Scientist: The starting design is a nanobody against a bacterial DinB-like domain-containing protein.

Target: MKTRVNFLRELLIQAYEGSRWHSFKAAIKGLTPDEALWRPPGGYRGFRWADGSILRIIFHLGADKIVQIATAFGEGAIDWTAMEHRFKAMGGDLEAALQIAQEGHEAALDALAPLSDDDLGVERPYWGGGRMSTGDLFLMLAEHDFYHAGQIQYIRGLYAAQKEASA

Starting nanobody: DVQLVESGGGLVQPGGSLRLSCAASGDISSSLRVGWYRQAPGKQRELVATIIIYDIKLYADSVKGRFTISRDNAKNTVYLQMNSLRPEDTAVYYCNARLSTSALGSEDYWGQGTLVTVSS

Backbone model:
Amino acid sequence: MKTRVNFLRELLIQAYEGSRWHSFKAAIKGLTPDEALWRPPGGYRGFRWADGSILRIIFHLGADKIVQIATAFGEGAIDWTAMEHRFKAMGGDLEAALQIAQEGHEAALDALAPLSDDDLGVERPYWGGGRMSTGDLFLMLAEHDFYHAGQIQYIRGLYAAQKEASA
Amino acid sequence: DVQLVESGGGLVQPGGSLRLSCAASGDISSSLRVGWYRQAPGKQRELVATIIIYDIKLYADSVKGRFTISRDNAKNTVYLQMNSLRPEDTAVYYCNARLSTSALGSEDYWGQGTLVTVSS
């Protein structure tokens, strides 16, 4: 029988790279810089961090994990403004976004690694001024990968349809 | 090719202190993780302390308040200060560094280990 910590660790891995069909890495397989920059026609209305492109989703997915782990375990050493500056300083491109996604995933796994099931009930600072249980924090990080993988797959479908229409 | 070499292990009485050092042959200042693991005879290797990205320091519960991880990037060296040592701290201590190999790849490097024995 698996501990709850081991289950969360496996869920994080499954959401990021383990699911052949539904993981983040499955969603970006074969993604090119041109496709990552593409914005669906008609503009974007929604989250302030987004512009409709896959590129912004990949950056957000990684940066969110880094900010959440820094808030919960690192006393807020890095925030959203700092991550935006870092992304820009790295070139603001697909390679930079992918590196940040990997850093976020690794940070989440490393923060979970020393914990026991008893630690999962401990409340920690959450970005935005509230508190959240440790277990809920890691569950949310895994959910976030699946959520954005779905958005990425959907935009890629729109890109492919536009590409066929233009041929 | 990065090589990690631990030093500073030895025999110490309960309540004593030791400082472990891990010297790297290559640049580890931009690593995803650097840290210390230990393995006692017949047990699995376990995390002791690690520094992850943005200098966030993480410790196993069994060592919190007694052990301190640090690093000196100019010397390419990671340290573990071990205070208030107990017989259950007896183990081979391994240095670890995890480095990016590409935007989506990474690799672990391990030292050969240094033995710490806590015994009266």
């Amino acid at each position: 029988m698996k501990t709850r910590v081991n289950f969360l660790r496996e869920l994080l891995i499954q959401a990021y790279e383990g699911s052949r069909w539904h993981s983040f890495k499955a969603a970006i397989k074969g993604l090119t810089p041109d496709e990552a920059l593409w914005r669906p026609p008609g503009g974007y209305r929604g989250f302030r961090w987004a512009d409709g492109s896959i590129l912004r989703i990949i950056f957000h997915l990684g940066a969110d994990k880094i900010v959440q782990i820094a808030t919960a375990f690192g006393e807020g050493a890095i925030d959203w403004t700092a991550m935006e500056h870092r992304f820009k300083a790295m070139g603001g491109d697909l390679e930079a976004a992918l590196q940040i996604a990997q850093e976020g995933h690794e940070a989440a796994l490393d923060a979970l690694a020393p914990l026991s099931d008893d630690d999962l009930g401990v409340e920690r600072p959450y970005w935005g001024g509230g508190r959240m249980s440790t277990g809920d924090l890691f569950l949310m990080l895994a959910e976030h990968d699946f959520y954005h993988a779905g958005q990425i797959q959907y935009i890629r479908g729109l890109y492919a349809a536009q590409k066929e229409a233009s041929a | 090719d990065v090589q990690l070499v631990e030093s500073g292990g030895g025999l110490v009485q309960p309540g004593g202190s030791l400082r472990l050092s891990c010297a790297a042959s290559g640049d580890i200042s931009s690593s995803l993780r650097v840290g210390w693991y230990r393995q006692a005879p017949g047990k699995q290797r376990e995390l002791v302390a690690t520094i992850i990205i943005y200098d966030i320091k993480l410790y196993a519960d069994s060592v919190k308040g007694r052990f301190t991880i640090s690093r000196d990037n100019a010397k390419n060296t990671v340290y573990l200060q071990m205070n208030s040592l107990r017989p259950e701290d007896t183990a081979v201590y391994y240095c670890n560094a995890r480095l990016s190999t590409s935007a989506l790849g990474s690799e672990d490097y391990w030292g050969q280990g240094t033995l710490v024995t806590v015994s009266s």

How does it sit?

Colleague: Mostly against helices. CDR2 covers a largely hydrophobic patch around the target's Ile66 and Phe73. Binder Arg33 in CDR1 and Arg98 in CDR3 form salt bridges with target Asp110 and Glu106, respectively. Numbering is sequential along each chain, not an antibody scheme. These structures and all outcomes are predictions, with no binding measured.

Scientist: True or false: the binder mutation p.Thr101Val would outperform the starting design.

Colleague: True, it is predicted to, and becomes the working design. Neither side chain at this CDR3 position holds a steady target contact, and binder Leu47 and Leu58 lose touch with target Pro114 and Asp110, so contacts don't explain the gain.

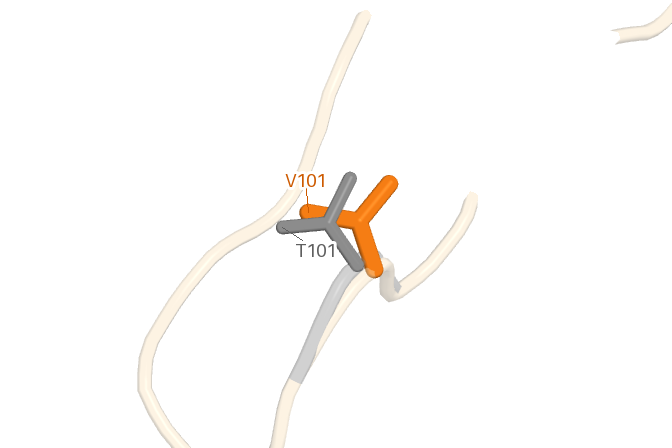
Position 101 in p.Thr101Val, with no target residue near enough to draw; close-ups show old side chains gray, new ones orange and target residues blue. These views use one predicted model apiece and draw its polar contacts as dashes; the description keeps to bonds found in a majority of the models.

Scientist: How do p.Arg98His and p.Gly105Gln together affect binding strength?

Colleague: Predicted strength decreases sharply. Histidine hydrogen-bonds to target Glu106 in place of the salt bridge, and binder Ser106 loses its bond to that glutamate. Gln105 finds no lasting partner. Losing the charge may matter, but neither mutation is isolated.

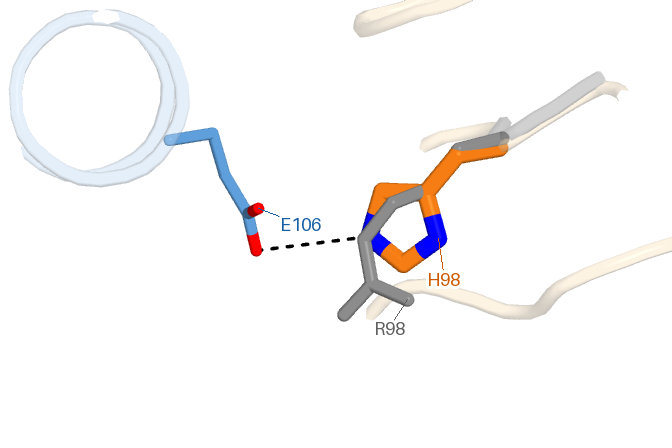
The p.Arg98His mutation beside target Glu106.

Scientist: Your verdict on p.Ser100Pro with p.Ser106Ala: tighter, looser or the same?

Colleague: About the same in the prediction, so neither is kept. In CDR3, proline gives up a glancing contact with target Gln99, and alanine cannot hydrogen-bond to target Glu106. That bond may be dispensable, unless proline compensates.

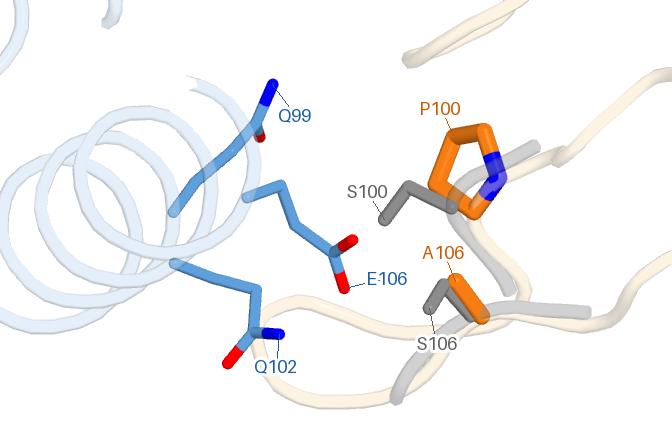
The p.Ser100Pro and p.Ser106Ala mutations with target Gln99, Gln102 and Glu106.

Scientist: Is p.Ser102Thr predicted to be the better binder?

Colleague: No, predicted worse. Neither residue steadily touches the target, but nearby binder Leu104 stops resting against target Lys25. The added methyl may disturb CDR3's shape.

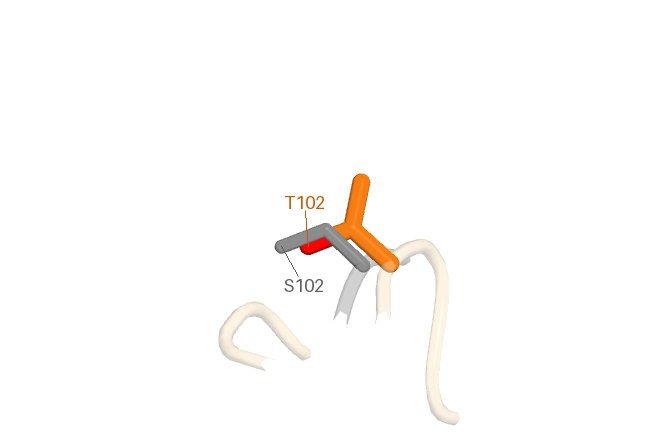
Position 102 in p.Ser102Thr, with no target residue within drawing range.

Scientist: Up, down or flat for p.Leu32Asp with p.Tyr54Thr?

Colleague: Far down in predicted binding, with no reliable placement on the target. In the working design, CDR1's Leu32 lies against target Glu103 and Glu106, which could repel an aspartate. CDR2's Tyr54 covers target Ile66 and Ile78 and hydrogen-bonds to Arg86, a span threonine probably cannot match. Either could be responsible.

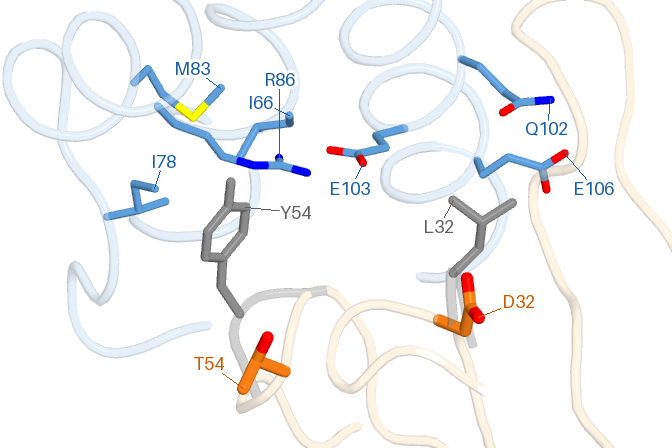
The p.Leu32Asp and p.Tyr54Thr variant laid onto the earlier pose, with target Ile66, Ile78, Arg86, Glu103 and Glu106.

Scientist: True or false: p.Leu32Thr with p.Leu58Trp would beat the working design.

Colleague: False, it is expected to fall far short, and its position is uncertain. Threonine offers those glutamates less surface, while tryptophan may crowd the spot where CDR2's Leu58 meets target Ala111. Their effects cannot be separated.

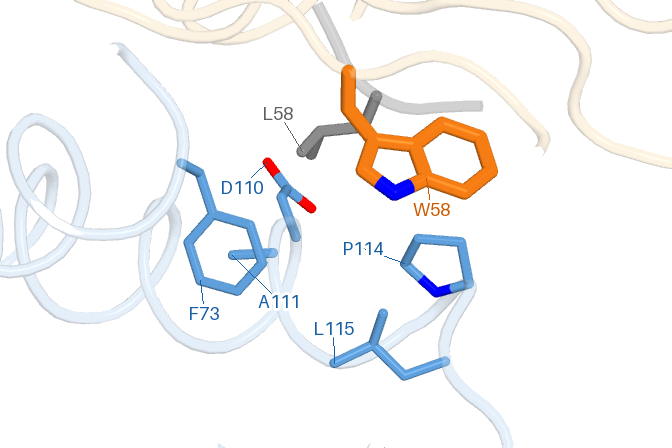
The p.Leu58Trp mutation among target Phe73, Asp110, Ala111 and Pro114.

Scientist: What impact does p.Ser100Gly have?

Colleague: Computed binding strength drops steeply. Beyond the faint touch on target Gln99, binder Leu32 loses its packing against target Glu103 and Glu106, and binder Arg33 against Asp110. Glycine's flexibility may unsettle CDR3 and, through it, CDR1.

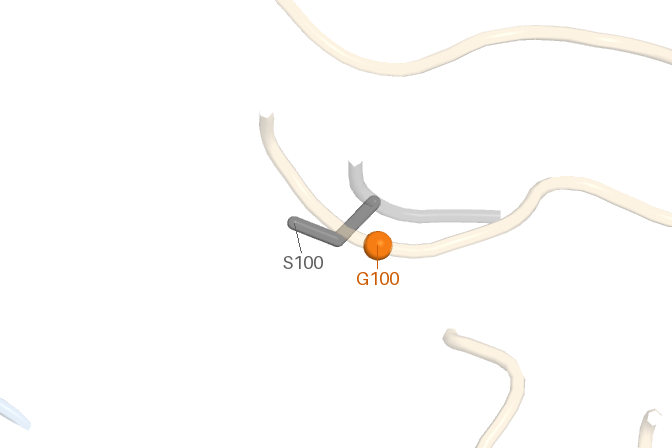
The p.Ser100Gly site, with the old binder laid onto the new pose and no target residue close enough to draw.

Scientist: Tighter, looser or the same with p.Leu58Ala and p.Ala103Ser?

Colleague: Much looser, by prediction, with no dependable docking. Alanine removes most of the side chain that meets target Ala111, and serine adds polarity where CDR3 leans on target Glu95. Either or both could cost the fit.

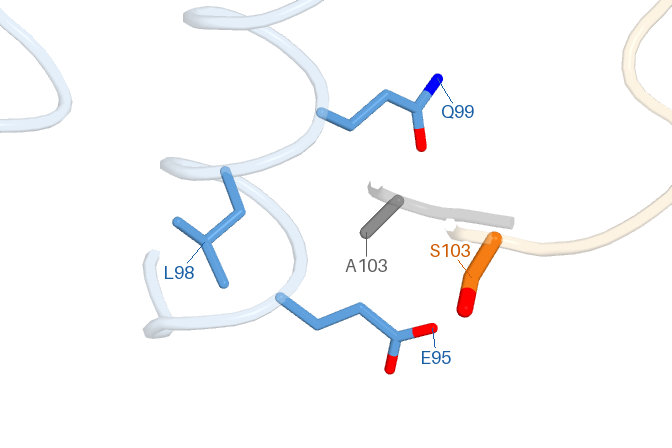
The p.Ala103Ser mutation near target Glu95, Leu98 and Gln99.

Scientist: Does p.Ser102Lys give a better predicted binder?

Colleague: No, a far worse one. Lysine finds no steady partner, and binder Leu104 again loses its packing against target Lys25. Since threonine does this too, the loop may need a small residue here.

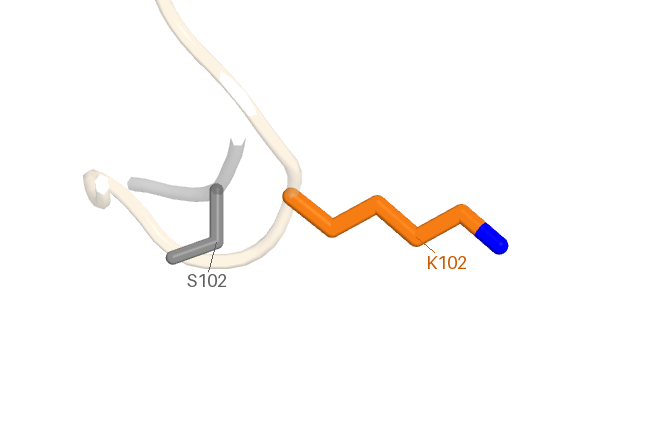
The p.Ser102Lys site, with the old binder laid onto the new pose and no target residue near enough to show.

Scientist: Does p.Ser100Asn move binding up, down or leave it flat?

Colleague: Well down, as modelled. Asparagine makes no lasting contact, while binder Leu104 loses packing against target Lys25 and Leu98, and binder Arg33 against Asp110. Framework Lys64 also nears the target's like-charged Arg124. As with glycine, the effect seems indirect, perhaps through loop shape.

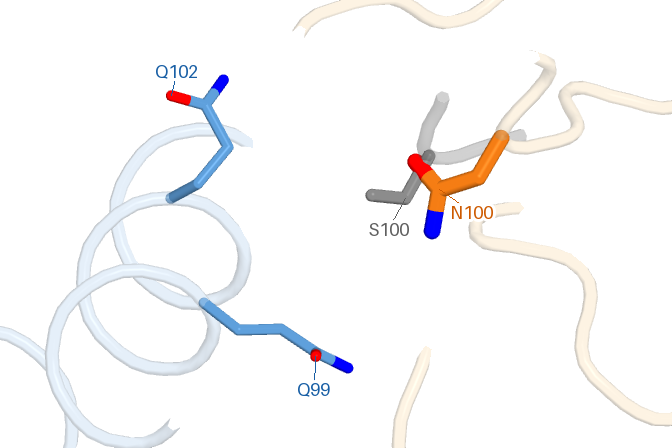
The p.Ser100Asn mutation near target Gln99 and Gln102.

Scientist: True or false: p.Ile52Val with p.Ile53Tyr would outperform the working design.

Colleague: False, it is predicted to do far worse, with no convincing bound arrangement. In CDR2, Ile52 normally sits against target Ala107 and Asp110, and Ile53 against Ile66 and Ala107. Shrinking one while enlarging the other may spoil a close fit.

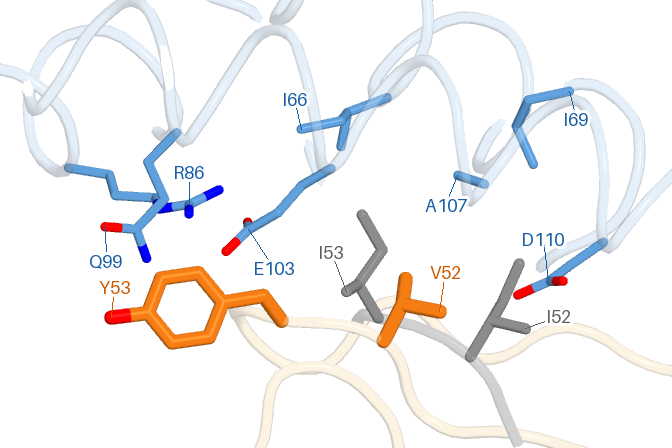
The p.Ile52Val and p.Ile53Tyr mutations with target residues including Ile66, Ala107 and Asp110.

Scientist: How do p.Ser100Pro and p.Gly105Ser affect binding strength?

Colleague: Predicted strength increases, and both join the working design. Neither new residue steadily contacts the target, but binder Ala103 now nestles against target Leu98 and Gln99. Adding proline and replacing glycine could both restrain CDR3 in a useful shape, though neither earns the credit alone.

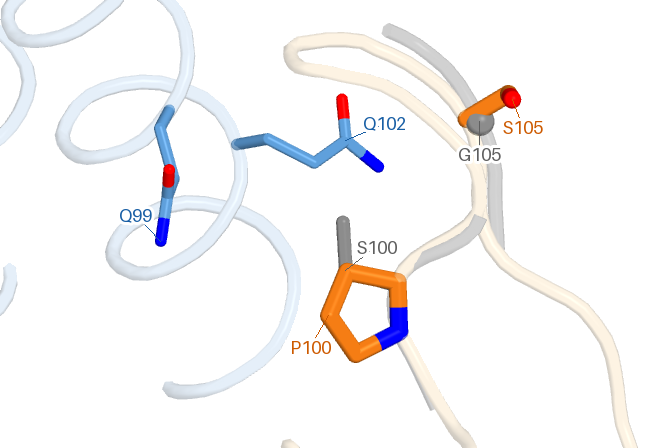
The p.Ser100Pro and p.Gly105Ser mutations near target Gln99 and Gln102.

Scientist: What is the verdict on p.Ile53Val?

Colleague: Looser, in the model. Valine touches target Glu103 instead of Ile66 and Ala107, and binder Ile56 loses target Phe73. Binder Tyr54 and Leu58 gain contacts, apparently not enough to compensate. Isoleucine's extra carbon probably helps seat CDR2.

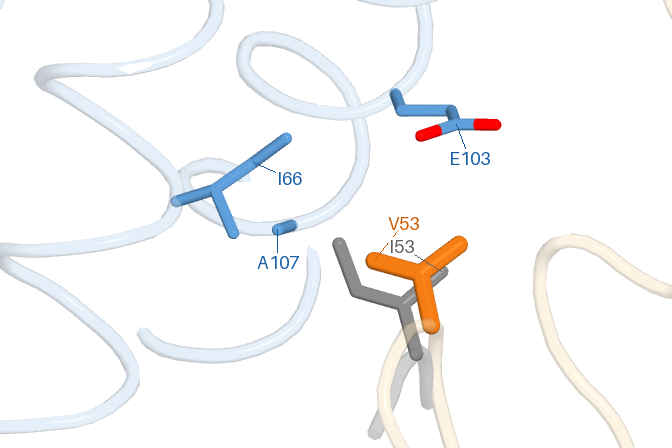
The p.Ile53Val mutation with target Ile66, Glu103 and Ala107.

Scientist: Is p.Arg98Lys predicted to bind better?

Colleague: No, predicted worse. Lysine keeps the salt bridge to target Glu106 but loses the packing against it. Charge alone seems insufficient, and arginine's broad, flat end may supply the rest.

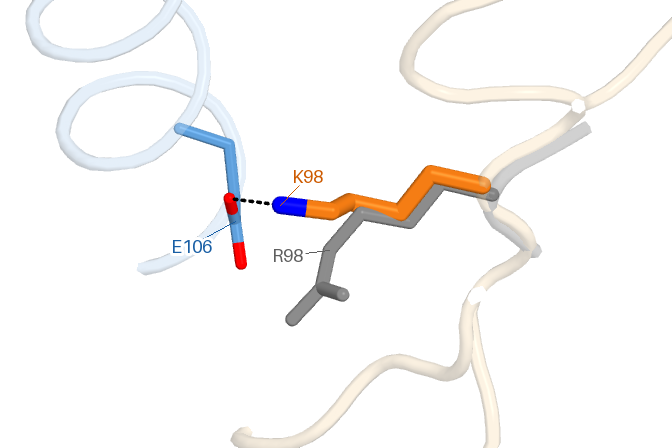
The p.Arg98Lys mutation beside target Glu106.

Scientist: Up, down or flat for p.Ile52Arg?

Colleague: Sharply down in the prediction, which cannot place the binder with confidence. Despite the target's acidic residues nearby, a long, charged side chain probably fits poorly where isoleucine meets target Ala107 and Asp110.

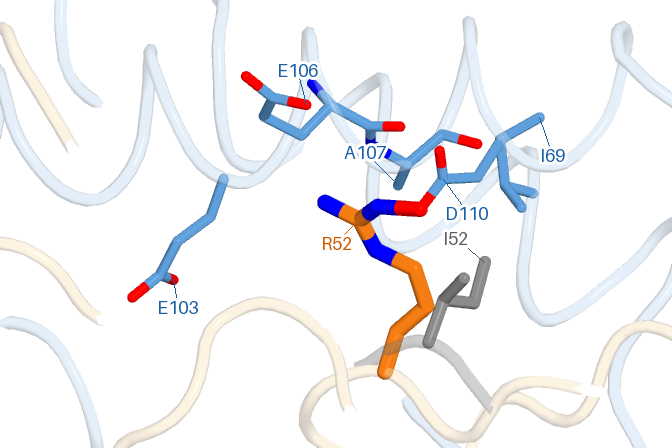
The p.Ile52Arg mutation among target Ile69, Glu103, Glu106, Ala107 and Asp110.

Scientist: True or false: p.Arg33His would outperform the working design.

Colleague: False, it is expected to underperform. Histidine still touches target Asp110, but a hydrogen bond replaces the salt bridge. Being mostly uncharged, it likely complements aspartate less well.

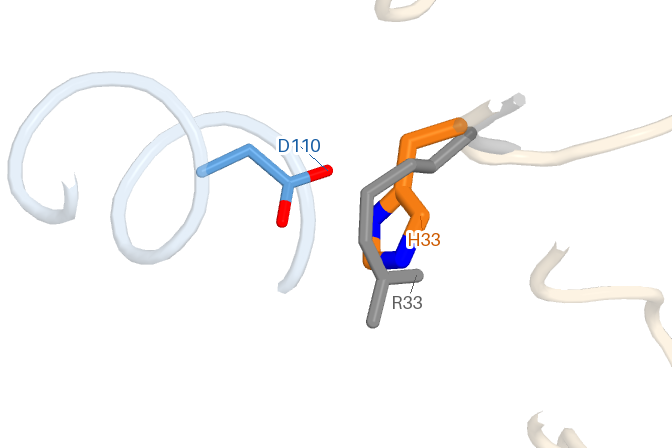
The p.Arg33His mutation beside target Asp110.

Scientist: What do p.Val34Gly and p.Leu58Val do to binding strength?

Colleague: It falls heavily, as computed. Val58 keeps target Ala111 but trades Phe73 for Pro114. Position 34 has no steady target contact either way, yet glycine might loosen CDR1, and binder Leu32 does lose target Glu106. Neither mutation is isolated.

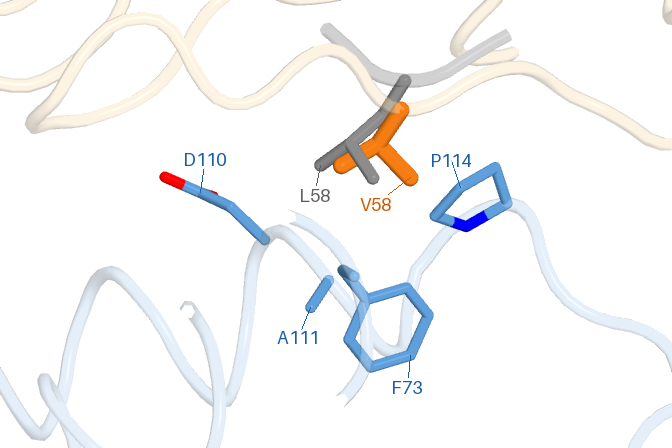
The p.Leu58Val mutation with target Phe73, Asp110, Ala111 and Pro114.

Scientist: Which design is best overall?

Colleague: The one carrying p.Thr101Val from the first step, plus p.Ser100Pro and p.Gly105Ser. It is predicted to bind far better than the start, with a confidently modelled interface.

Final nanobody: DVQLVESGGGLVQPGGSLRLSCAASGDISSSLRVGWYRQAPGKQRELVATIIIYDIKLYADSVKGRFTISRDNAKNTVYLQMNSLRPEDTAVYYCNARLPVSALSSEDYWGQGTLVTVSS

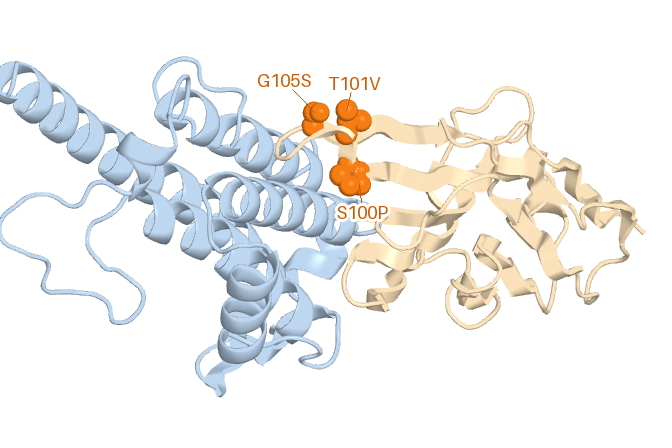
The whole final complex, with the target pale blue, the binder pale orange and side chains differing from the start as orange spheres.

Scientist: So what does this target want from a binder?

Colleague: The predictions favor close-fitting hydrophobic side chains in CDR2: isoleucines at 52 and 53 around target Ala107, Ile56 and Leu58 by target Phe73, and Tyr54 reaching target Arg86. They favor arginines at 33 and 98 for target Asp110 and Glu106, with binder Leu32 alongside. The evidence for Leu32, Tyr54 and Leu58 comes only from paired mutations, and Ile56 is never varied.

In CDR3, they favor Pro100, Val101, Ser102 and Ser105, which seem to shape the loop so that binder Ala103 and Leu104 meet target Leu98, Gln99 and Lys25. They count against arginine at 52, valine at 53, histidine at 33, lysine at 98, glycine or asparagine at 100, and threonine or lysine at 102.